Mutating an antibody Fv against an Acinetobacter ABM domain-containing protein

The target, an ABM domain-containing protein from Acinetobacter: MVKLSGQLICESEQELNIVIKCLPEHIKLTRQEQGCVSFEVKQSQNPLIWDVHEVFENRQSFENHQRRISGSVWGIKTQHIQRLYEITLD

The starting antibody Fv: VH: QVQLVQSGAEVKKPGASVKVSCKASGYKLYTSLLNWMRQAPGQGLEWMGWIFPLAGRAKYADKFQGRVTFTLDTSISTAYMELSRLRSDDTAVYYCARLSRRINALAYWGQGTLVTVSS VL: DVVMTQSPLSLPVTLGQPASISCRSSQSLLLFIFFVHLHWYLQKPGQSPQLLIYKGSNRFSGVPDRFSGSGSGTDFTLKISRVEAEDVGVYYCMQSTNHKYTFGQGTKLEIK

Modelled complex:
């Protein structure tokens, strides 16, 4: 299993508004992907910070996910938003 | 222009603590990772950890866990690294460095602070 | 923890000749297809480290095009196409996976 956890950290209201606008479709598309076991993105008590937890069946499923998001609306519009992620491989 | 200016050289005895400052100008200190490294005389670079105040997080390298603390005073745009229970092998030049979000790499480094620990 | 191993540790080079520095990681630094977690720094005598190459192959602003980075997975190379006197110093690779940073031992480049 591939597990990703961490934070997506907006530095401004402009970045926050991009996340709010784009996240619903990103969640929907990610949960439909082959090998996505779970995908959770929740706003923290600090409104600028989003807690992220992802589980994929294997390395291939996770790489397929990364390939899809690189060309997606989500990937393009949020590419400069700071991520602090940790990944574990089983 | 992004600049990181560190406090001056210090001489300490074993068992003491040292607090090195890193003052930022040309950017908001709390919006990116601020890393701390050190370099013993004639040796390579060693990562000590980082602080990210906007995220409310810090990470310490295992070697320094329990001896080092990173803090920030946003009102004067100054970060601090405090290393306690000093010993002679803590003699090193200490650096702060800021992560550039655009390139996700440590692009901006302070000038270094020599800390000498001797009896 | 990821261990970074550089070779050579000492690199005497004739002015105008090419130089090549190797960096090997104990684990793959290409966990994702769009993230290469390997960077190169130069520390000139008496100076702070300066960024040369980020994310495997991207030259930082102001770095001359005689510097290039390449590699994937566990094996990375920094090349200088023609060494100049200003290139003297210690070169470090650094890995940044999972926001933990590890430096190689350094490669001291000297003009012979």
């Amino acid at each position: 299993m591939v597990k990703l956890s961490g934070q997506l950290i907006c530095e401004s209201e402009q970045e926050l508004n991009i996340v709010i606008k784009c996240l619903p479709e990103h969640i929907k598309l990610t949960r439909q992907e082959q090998g996505c076991v779970s995908f959770e993105v929740k706003q923290s008590q600090n409104p600028l910070i989003w807690d992220v937890h992802e589980v994929f069946e294997n390395r291939q499923s996770f790489e397929n996910h990364q390939r899809r998001i690189s060309g997606s609306v989500w990937g393009i519009k949020t590419q400069h938003i700071q991520r602090l992620y940790e990944i574990t491989l089983d | 222009q992004v600049q990181l200016v560190q406090s001056g050289a210090e001489v300490k005895k074993p068992g003491a603590s040292v607090k090195v400052s890193c003052k930022a100008s040309g950017y908001k200190l709390y919006t990116s990772l601020l890393n701390w490294m050190r370099q013993a005389p004639g040796q390579g670079l060693e990562w000590m950890g980082w602080i990210f105040p906007l995220a409310g997080r810090a990470k310490y390298a295992d070697k320094f866990q329990g001896r080092v603390t990173f803090t920030l005073d946003t009102s004067i745009s100054t970060a601090y690294m405090e290393l306690s229970r000093l010993r002679s092998d803590d003699t090193a030049v200490y650096y702060c460095a800021r992560l550039s979000r655009r390139i996700n790499a440590l692009a901006y480094w302070g000038q270094g602070t020599l800390v000498t620990v001797s009896s | 923890d990821v261990v970074m191993t550089q070779s050579p540790l000492s690199l005497p080079v004739t002015l105008g000749q090419p130089a090549s520095i190797s960096c090997r990681s104990s684990q793959s630094l290409l966990l994702f297809i769009f993230f290469v977690h390997l960077h190169w720094y130069l520390q000139k005598p008496g100076q702070s480290p300066q960024l040369l190459i980020y994310k495997g192959s991207n030259r930082f602003s102001g770095v001359p095009d005689r510097f290039s980075g390449s590699g994937s997975g566990t094996d990375f190379t920094l090349k200088i196409s023609r060494v100049e006197a200003e290139d003297v110093g210690v070169y470090y690779c650094m890995q940044s996976t999972n926001h933990k940073y590890t430096f190689g031992q350094g490669t001291k480049l000297e003009i012979k």

Antibody residues carry H: for the heavy chain or L: for the light chain, and target residues have no prefix. Numbering is sequential along each chain.

At the starting site, CDR-H2 lies against the target's strand residues I9, Q82 and L84, and H:K59 pairs with E86. H:R101 of CDR-H3 reaches the acidic E11 and E15. CDR-L1 covers the helical stretch from F62 to S70, while CDR-L3 follows the strand from R83 to I87. All structures and binding changes here are computed predictions, not measurements.

Round 1. With H:L54→R/H:R57→H/H:R101→D introduced, predicted affinity falls sharply, and the starting design stays. The variant cannot be placed reliably, so its contacts are unknown. Originally H:L54 rests on I9, H:R57 grazes the strands, and H:R101 forms salt bridges with E11 and E15. An aspartate facing these glutamates would probably be repelled, though it is not tested alone.

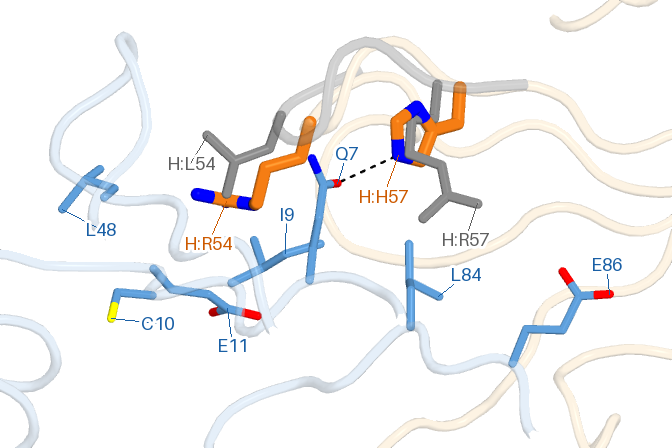
H:L54→R/H:R57→H near Q7, I9, E11 and L84, with old side chains gray, new ones orange and target residues blue. These views use one predicted model apiece and draw its polar contacts as dashes; only those that persist from model to model count as bonds in the text.

Round 2. The H:W50→I/L:I33→N/L:F35→Y variant is predicted to bind worse and is dropped. H:I50 loses the tryptophan's light touch on L84, L:N33 leaves R67, and L:Y35 brushes Q79 instead of Q66. The antibody also shifts, separating L:F32 from F62 and breaking the hydrogen bond from L:N98 to the I87 backbone. Reduced hydrophobic bulk may unsettle the fit.

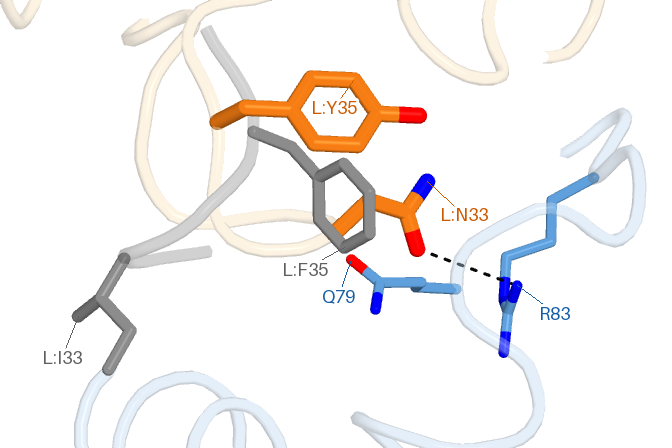
L:I33→N/L:F35→Y near Q79 and R83, with the old binder laid onto the new pose.

Round 3. H:L54→K/L:I33→Y makes modelled binding about the same and is not kept. The lysine preserves the leucine's contact with I9 and adds hydrogen bonds to the backbone of C10 and E11. L:Y33 trades R67 for Y85, and its backbone bonds to Q66. New polar bonds may only repay the cost of displacing water.

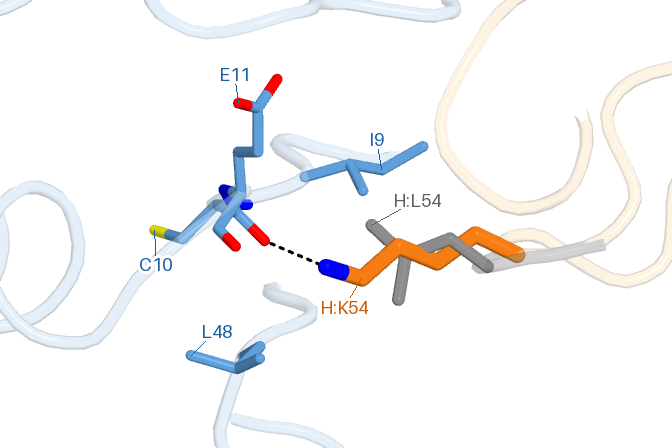
H:L54→K beside I9, C10 and E11.

Round 4. L:F32→Y/L:I33→K is computed to be roughly neutral for binding, so the start remains the best design so far. L:Y32 loses F62 but stays against I87 and bonds to its backbone. L:K33 replaces a nonpolar contact with R67 by a nearby like charge. Contacts with S70, R83 and L84 lapse elsewhere, so the contacts do not explain why binding holds.

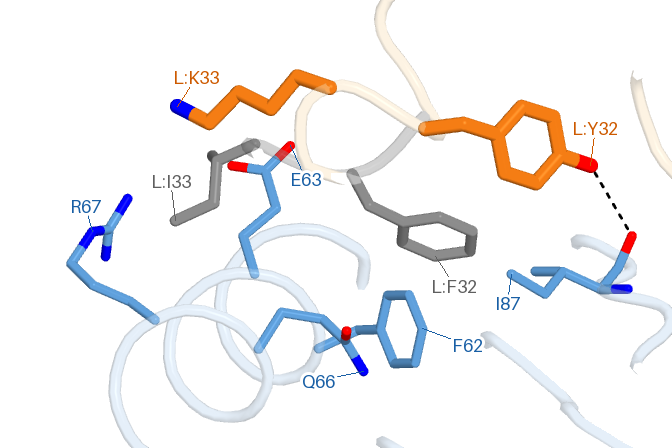
L:F32→Y/L:I33→K among F62, Q66, R67 and I87.

Round 5. With H:F52→I/H:R57→T/L:F32→I introduced, predicted affinity holds about steady, and nothing is carried forward. H:I52 only skims I9, Q82 and L84, which the ring covered, and H:T57 is as peripheral as the arginine. L:I32 keeps I87 but not F62. Smaller nonpolar side chains seem tolerable at H:52 and L:32 in this setting.

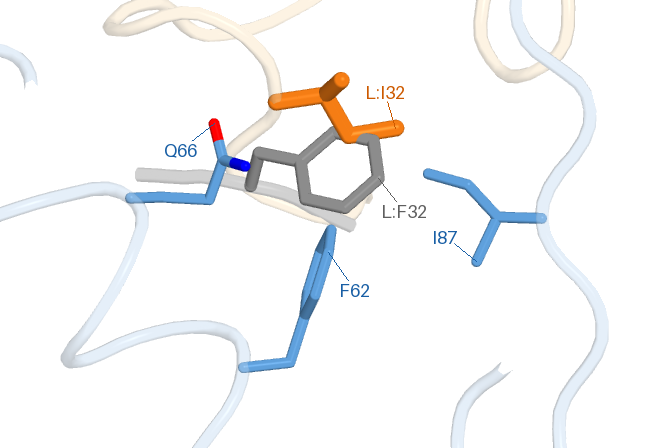
L:F32→I beside F62, Q66 and I87.

Round 6. The H:F52→N/L:F34→G/L:H99→T variant is expected to bind worse and is discarded. H:N52 largely withdraws from I9, Q82 and L84, as L:G34 does from Q66, R67 and S70. L:T99 exchanges the histidine's bond to the R83 backbone for one to E86. New CDR-L1 backbone bonds to Q66 apparently cannot make up for the lost rings.

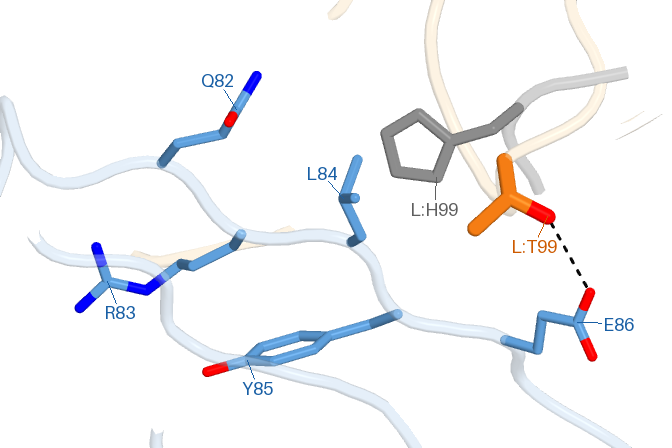
L:H99→T along the strand from Q82 to E86.

Round 7. L:I33→Y/L:N98→M makes predicted binding stronger, and both mutations are carried forward. L:Y33 leaves R67 to lie against I69, R83 and Y85. L:M98 gives up the asparagine's bond to the I87 backbone and rests along E86 and I87. L:F32 trades F62 for Y85, and H:K59 loses its salt bridge. Better nonpolar burial may outweigh the lost polar bonds, but neither mutation is isolated, and the same tyrosine brought no gain with another partner in round 3.

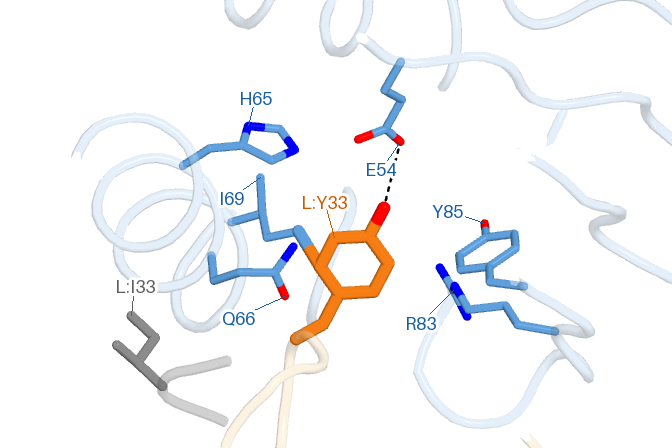
L:I33→Y near I69, R83 and Y85, with the old binder laid onto the new pose.

Round 8. H:L54→N/L:F34→N/L:H99→L is unfavorable for modelled binding, and the round 7 design stays. H:N54 leaves I9 and E11. L:N34 only grazes the helix, where the ring sat against S70, G75 and R83. L:L99 lacks the histidine's hydrogen bonds to the backbone of R83 and Y85. Polar groups replace packing groups and a nonpolar group replaces a bonding one, so any of these could hurt.

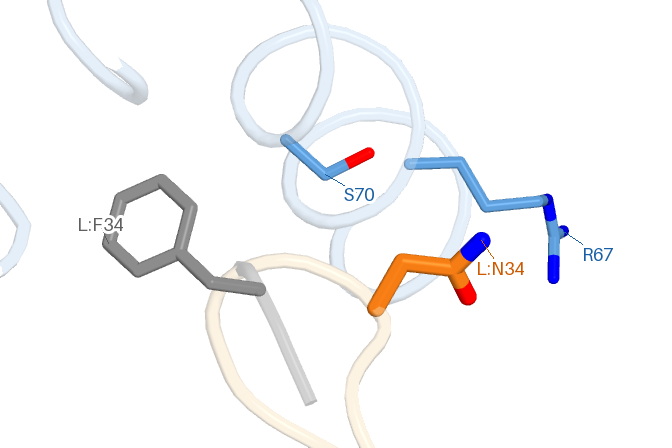
L:F34→N near R67 and S70, with the old binder laid onto the new pose.

Round 9. With H:R57→Y/H:L99→V/H:R101→F introduced, computed affinity drops steeply, and the variant is set aside. No dependable complex emerges. Beforehand, H:R57 lies on L84, H:L99 brushes Q82, and H:R101 pairs with E11 and E15. As in round 1, losing the positive charge at H:101 is a likely cause, although both rounds also replace H:R57.

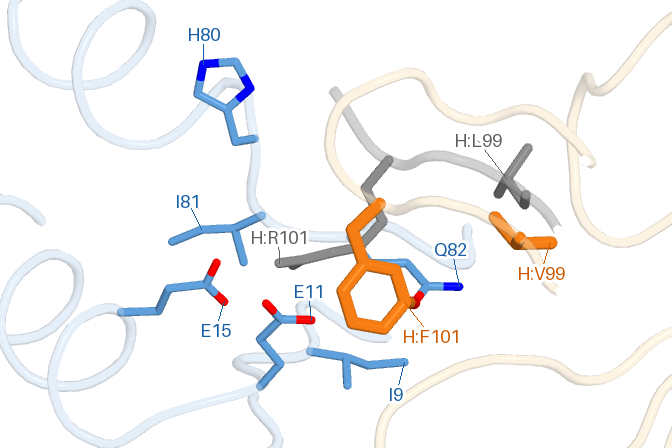
H:L99→V/H:R101→F near E11, E15, H80 and Q82.

Round 10. The H:R101→K/L:F34→G variant shows no clear predicted gain or loss and is not adopted. Lysine keeps the salt bridges to E11 and E15 while giving up the arginine's contact with Q82 and its bond to the H80 backbone. This suggests that charge is what matters most there. L:G34 loses the ring's contacts with S70, G75 and R83, at no evident net cost in this pairing.

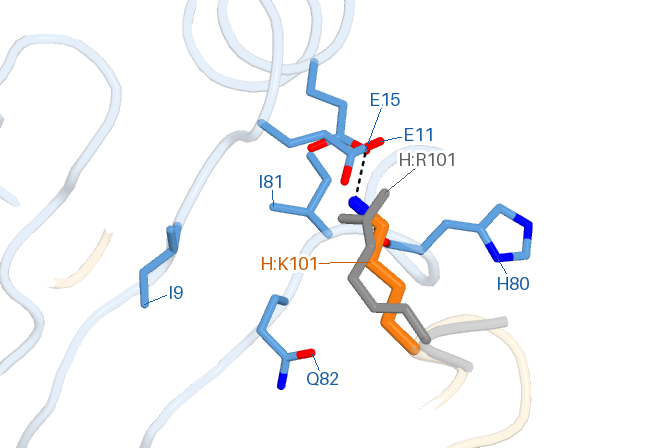
H:R101→K beside E11, E15, H80 and Q82.

Round 11. H:L99→F/H:R102→Y/L:Y33→L makes modelled binding stronger, giving a new best design so far. H:F99 still only brushes Q82, and H:Y102 takes over the arginine's place against H80, where ring-to-ring contact may suit. L:L33 keeps I69, trades R83 and Y85 for Q79, and bonds to Q66 through its backbone. H:K59 regains E86, and L:H99 bonds to Q82 in place of Y85, so part of the gain may be indirect.

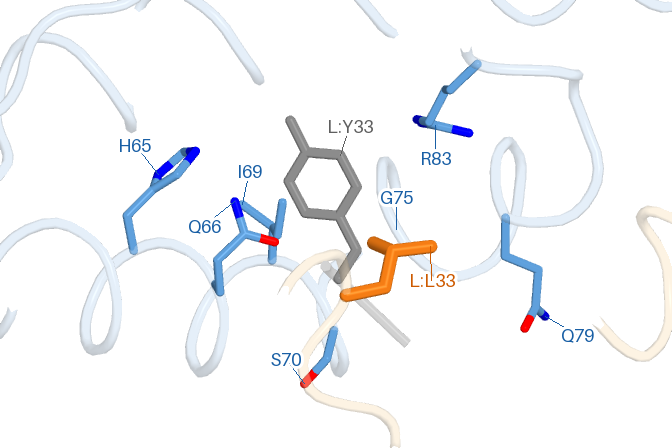
L:Y33→L among Q66, I69, Q79 and R83.

Round 12. H:R101→K/L:L30→D/L:L33→P is favorable for predicted binding, and all three mutations are kept. Lysine again retains just the salt bridges. L:30 has no lasting target contact before or after, and L:P33 releases I69 and Q79, only grazing Q66. Their neighbors gain, however: L:L31 meets E63 and Q66, and L:F32 recovers F62. Proline restricts the backbone and may reshape CDR-L1 helpfully, though its share cannot be separated.

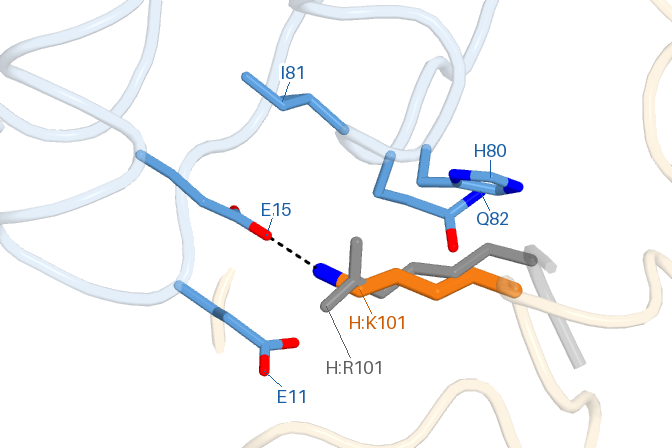
H:R101→K with E11, E15 and H80 nearby.

Round 13. With H:K59→R/H:Y102→K/L:F32→L introduced, expected affinity falls, and the round 12 design stays. H:R59 preserves the salt bridge to E86, but H:K102 leaves H80. L:L32 holds F62, Q66 and I87 without reaching L4 or Y85, and L:F35 slips from Q79 and H80. The lost rings are likelier causes than the exchange of positive side chains.

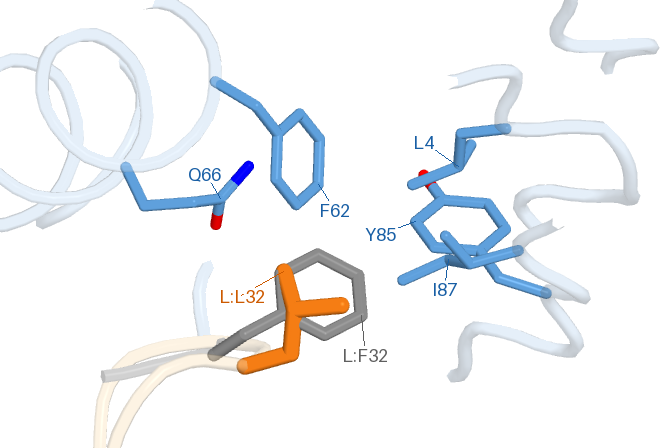
L:F32→L among L4, F62, Q66, Y85 and I87.

Round 14. The H:F52→Y/H:F99→G variant is predicted to bind far worse and is dropped. H:Y52 keeps I9, Q82 and L84 and adds a hydrogen bond to E11, while H:G99 loses only a faint touch on Q82. These direct contacts do not explain so large a fall. Since L:F34 and L:F35 both leave Q79, H:F99 may brace the neighboring loops.

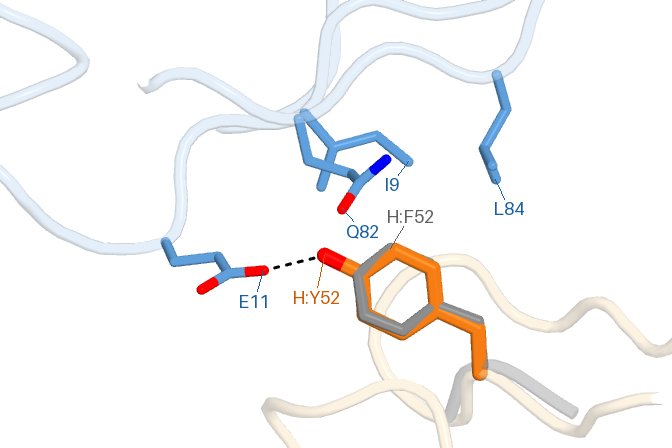
H:F52→Y beside I9, E11, Q82 and L84.

Round 15. H:K101→R/L:F32→S/L:F34→G makes computed binding much weaker and is rejected. Arginine keeps the salt bridges and regains Q82 and the H80 backbone, which points suspicion at the light chain. L:S32 offers a hydrogen bond to Q66 in place of broad contact with L4, F62, Y85 and I87. L:G34 abandons I69, S70, G75, Q79 and R83. That glycine was tolerated in round 10, so either the serine costs more or L:F34 now matters more.

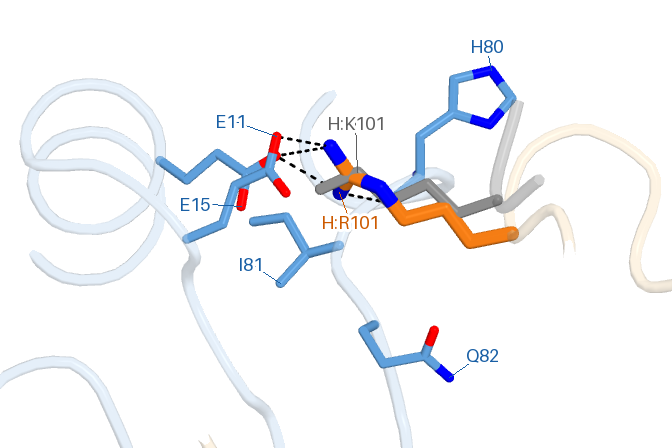
H:K101→R near E11, E15, H80 and Q82.

Round 16. H:F99→T/H:Y102→S/L:F32→Q is strongly unfavorable for predicted binding and is not kept. H:T99 loses the slight contact with Q82, H:S102 leaves H80, and L:Q32 merely skims Q66, Y85 and I87. L:F35 again comes away from Q79 and H80. Smaller polar side chains probably cannot fill the space these rings occupied.

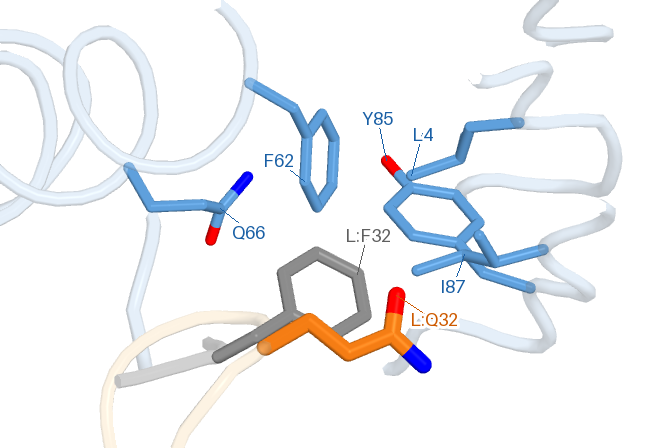
L:F32→Q among L4, F62, Q66, Y85 and I87.

The best design overall comes from round 12 and is predicted to bind far better than the start. It carries H:L99→F/H:R101→K/H:R102→Y and L:L30→D/L:I33→P/L:N98→M.

Its sequence: VH: QVQLVQSGAEVKKPGASVKVSCKASGYKLYTSLLNWMRQAPGQGLEWMGWIFPLAGRAKYADKFQGRVTFTLDTSISTAYMELSRLRSDDTAVYYCARFSKYINALAYWGQGTLVTVSS VL: DVVMTQSPLSLPVTLGQPASISCRSSQSLDLFPFFVHLHWYLQKPGQSPQLLIYKGSNRFSGVPDRFSGSGSGTDFTLKISRVEAEDVGVYYCMQSTMHKYTFGQGTKLEIK

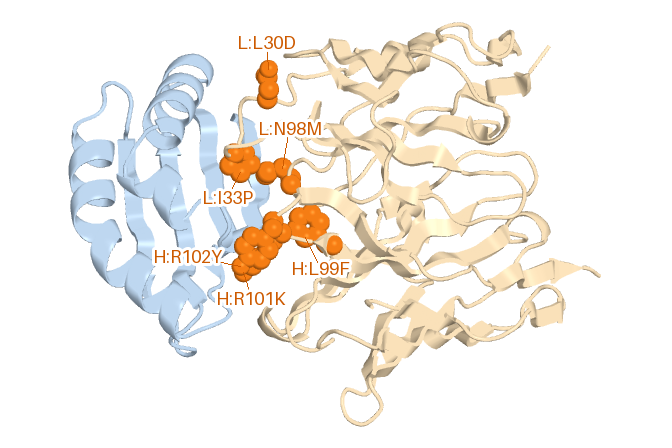
The whole final complex, with the target pale blue, the binder pale orange and side chains that differ from the start as orange spheres.

Because mutations come in groups, preferences at single positions are inferences. On the heavy chain, the predictions favor lysine or arginine at H:101 facing E11 and E15, and tyrosine at H:102 against H80. They also favor a bulky nonpolar residue at H:99, perhaps as internal support. H:W50, H:F52 and H:L54 give nonpolar cover to the patch around I9 and L84, and H:K59 pairs with E86.

On the light chain, the predictions favor phenylalanine at L:32 against L4, F62, Y85 and I87, with L:L31, L:F34 and L:F35 covering the surface from E63 to H80. Proline at L:33 accompanies this arrangement despite little contact of its own. Along the strand, they favor methionine at L:98 and a hydrogen-bonding histidine at L:99. They argue against an acidic or uncharged H:101, a very small or polar H:99, and replacing several interface rings with small or polar side chains, even where a new hydrogen bond results.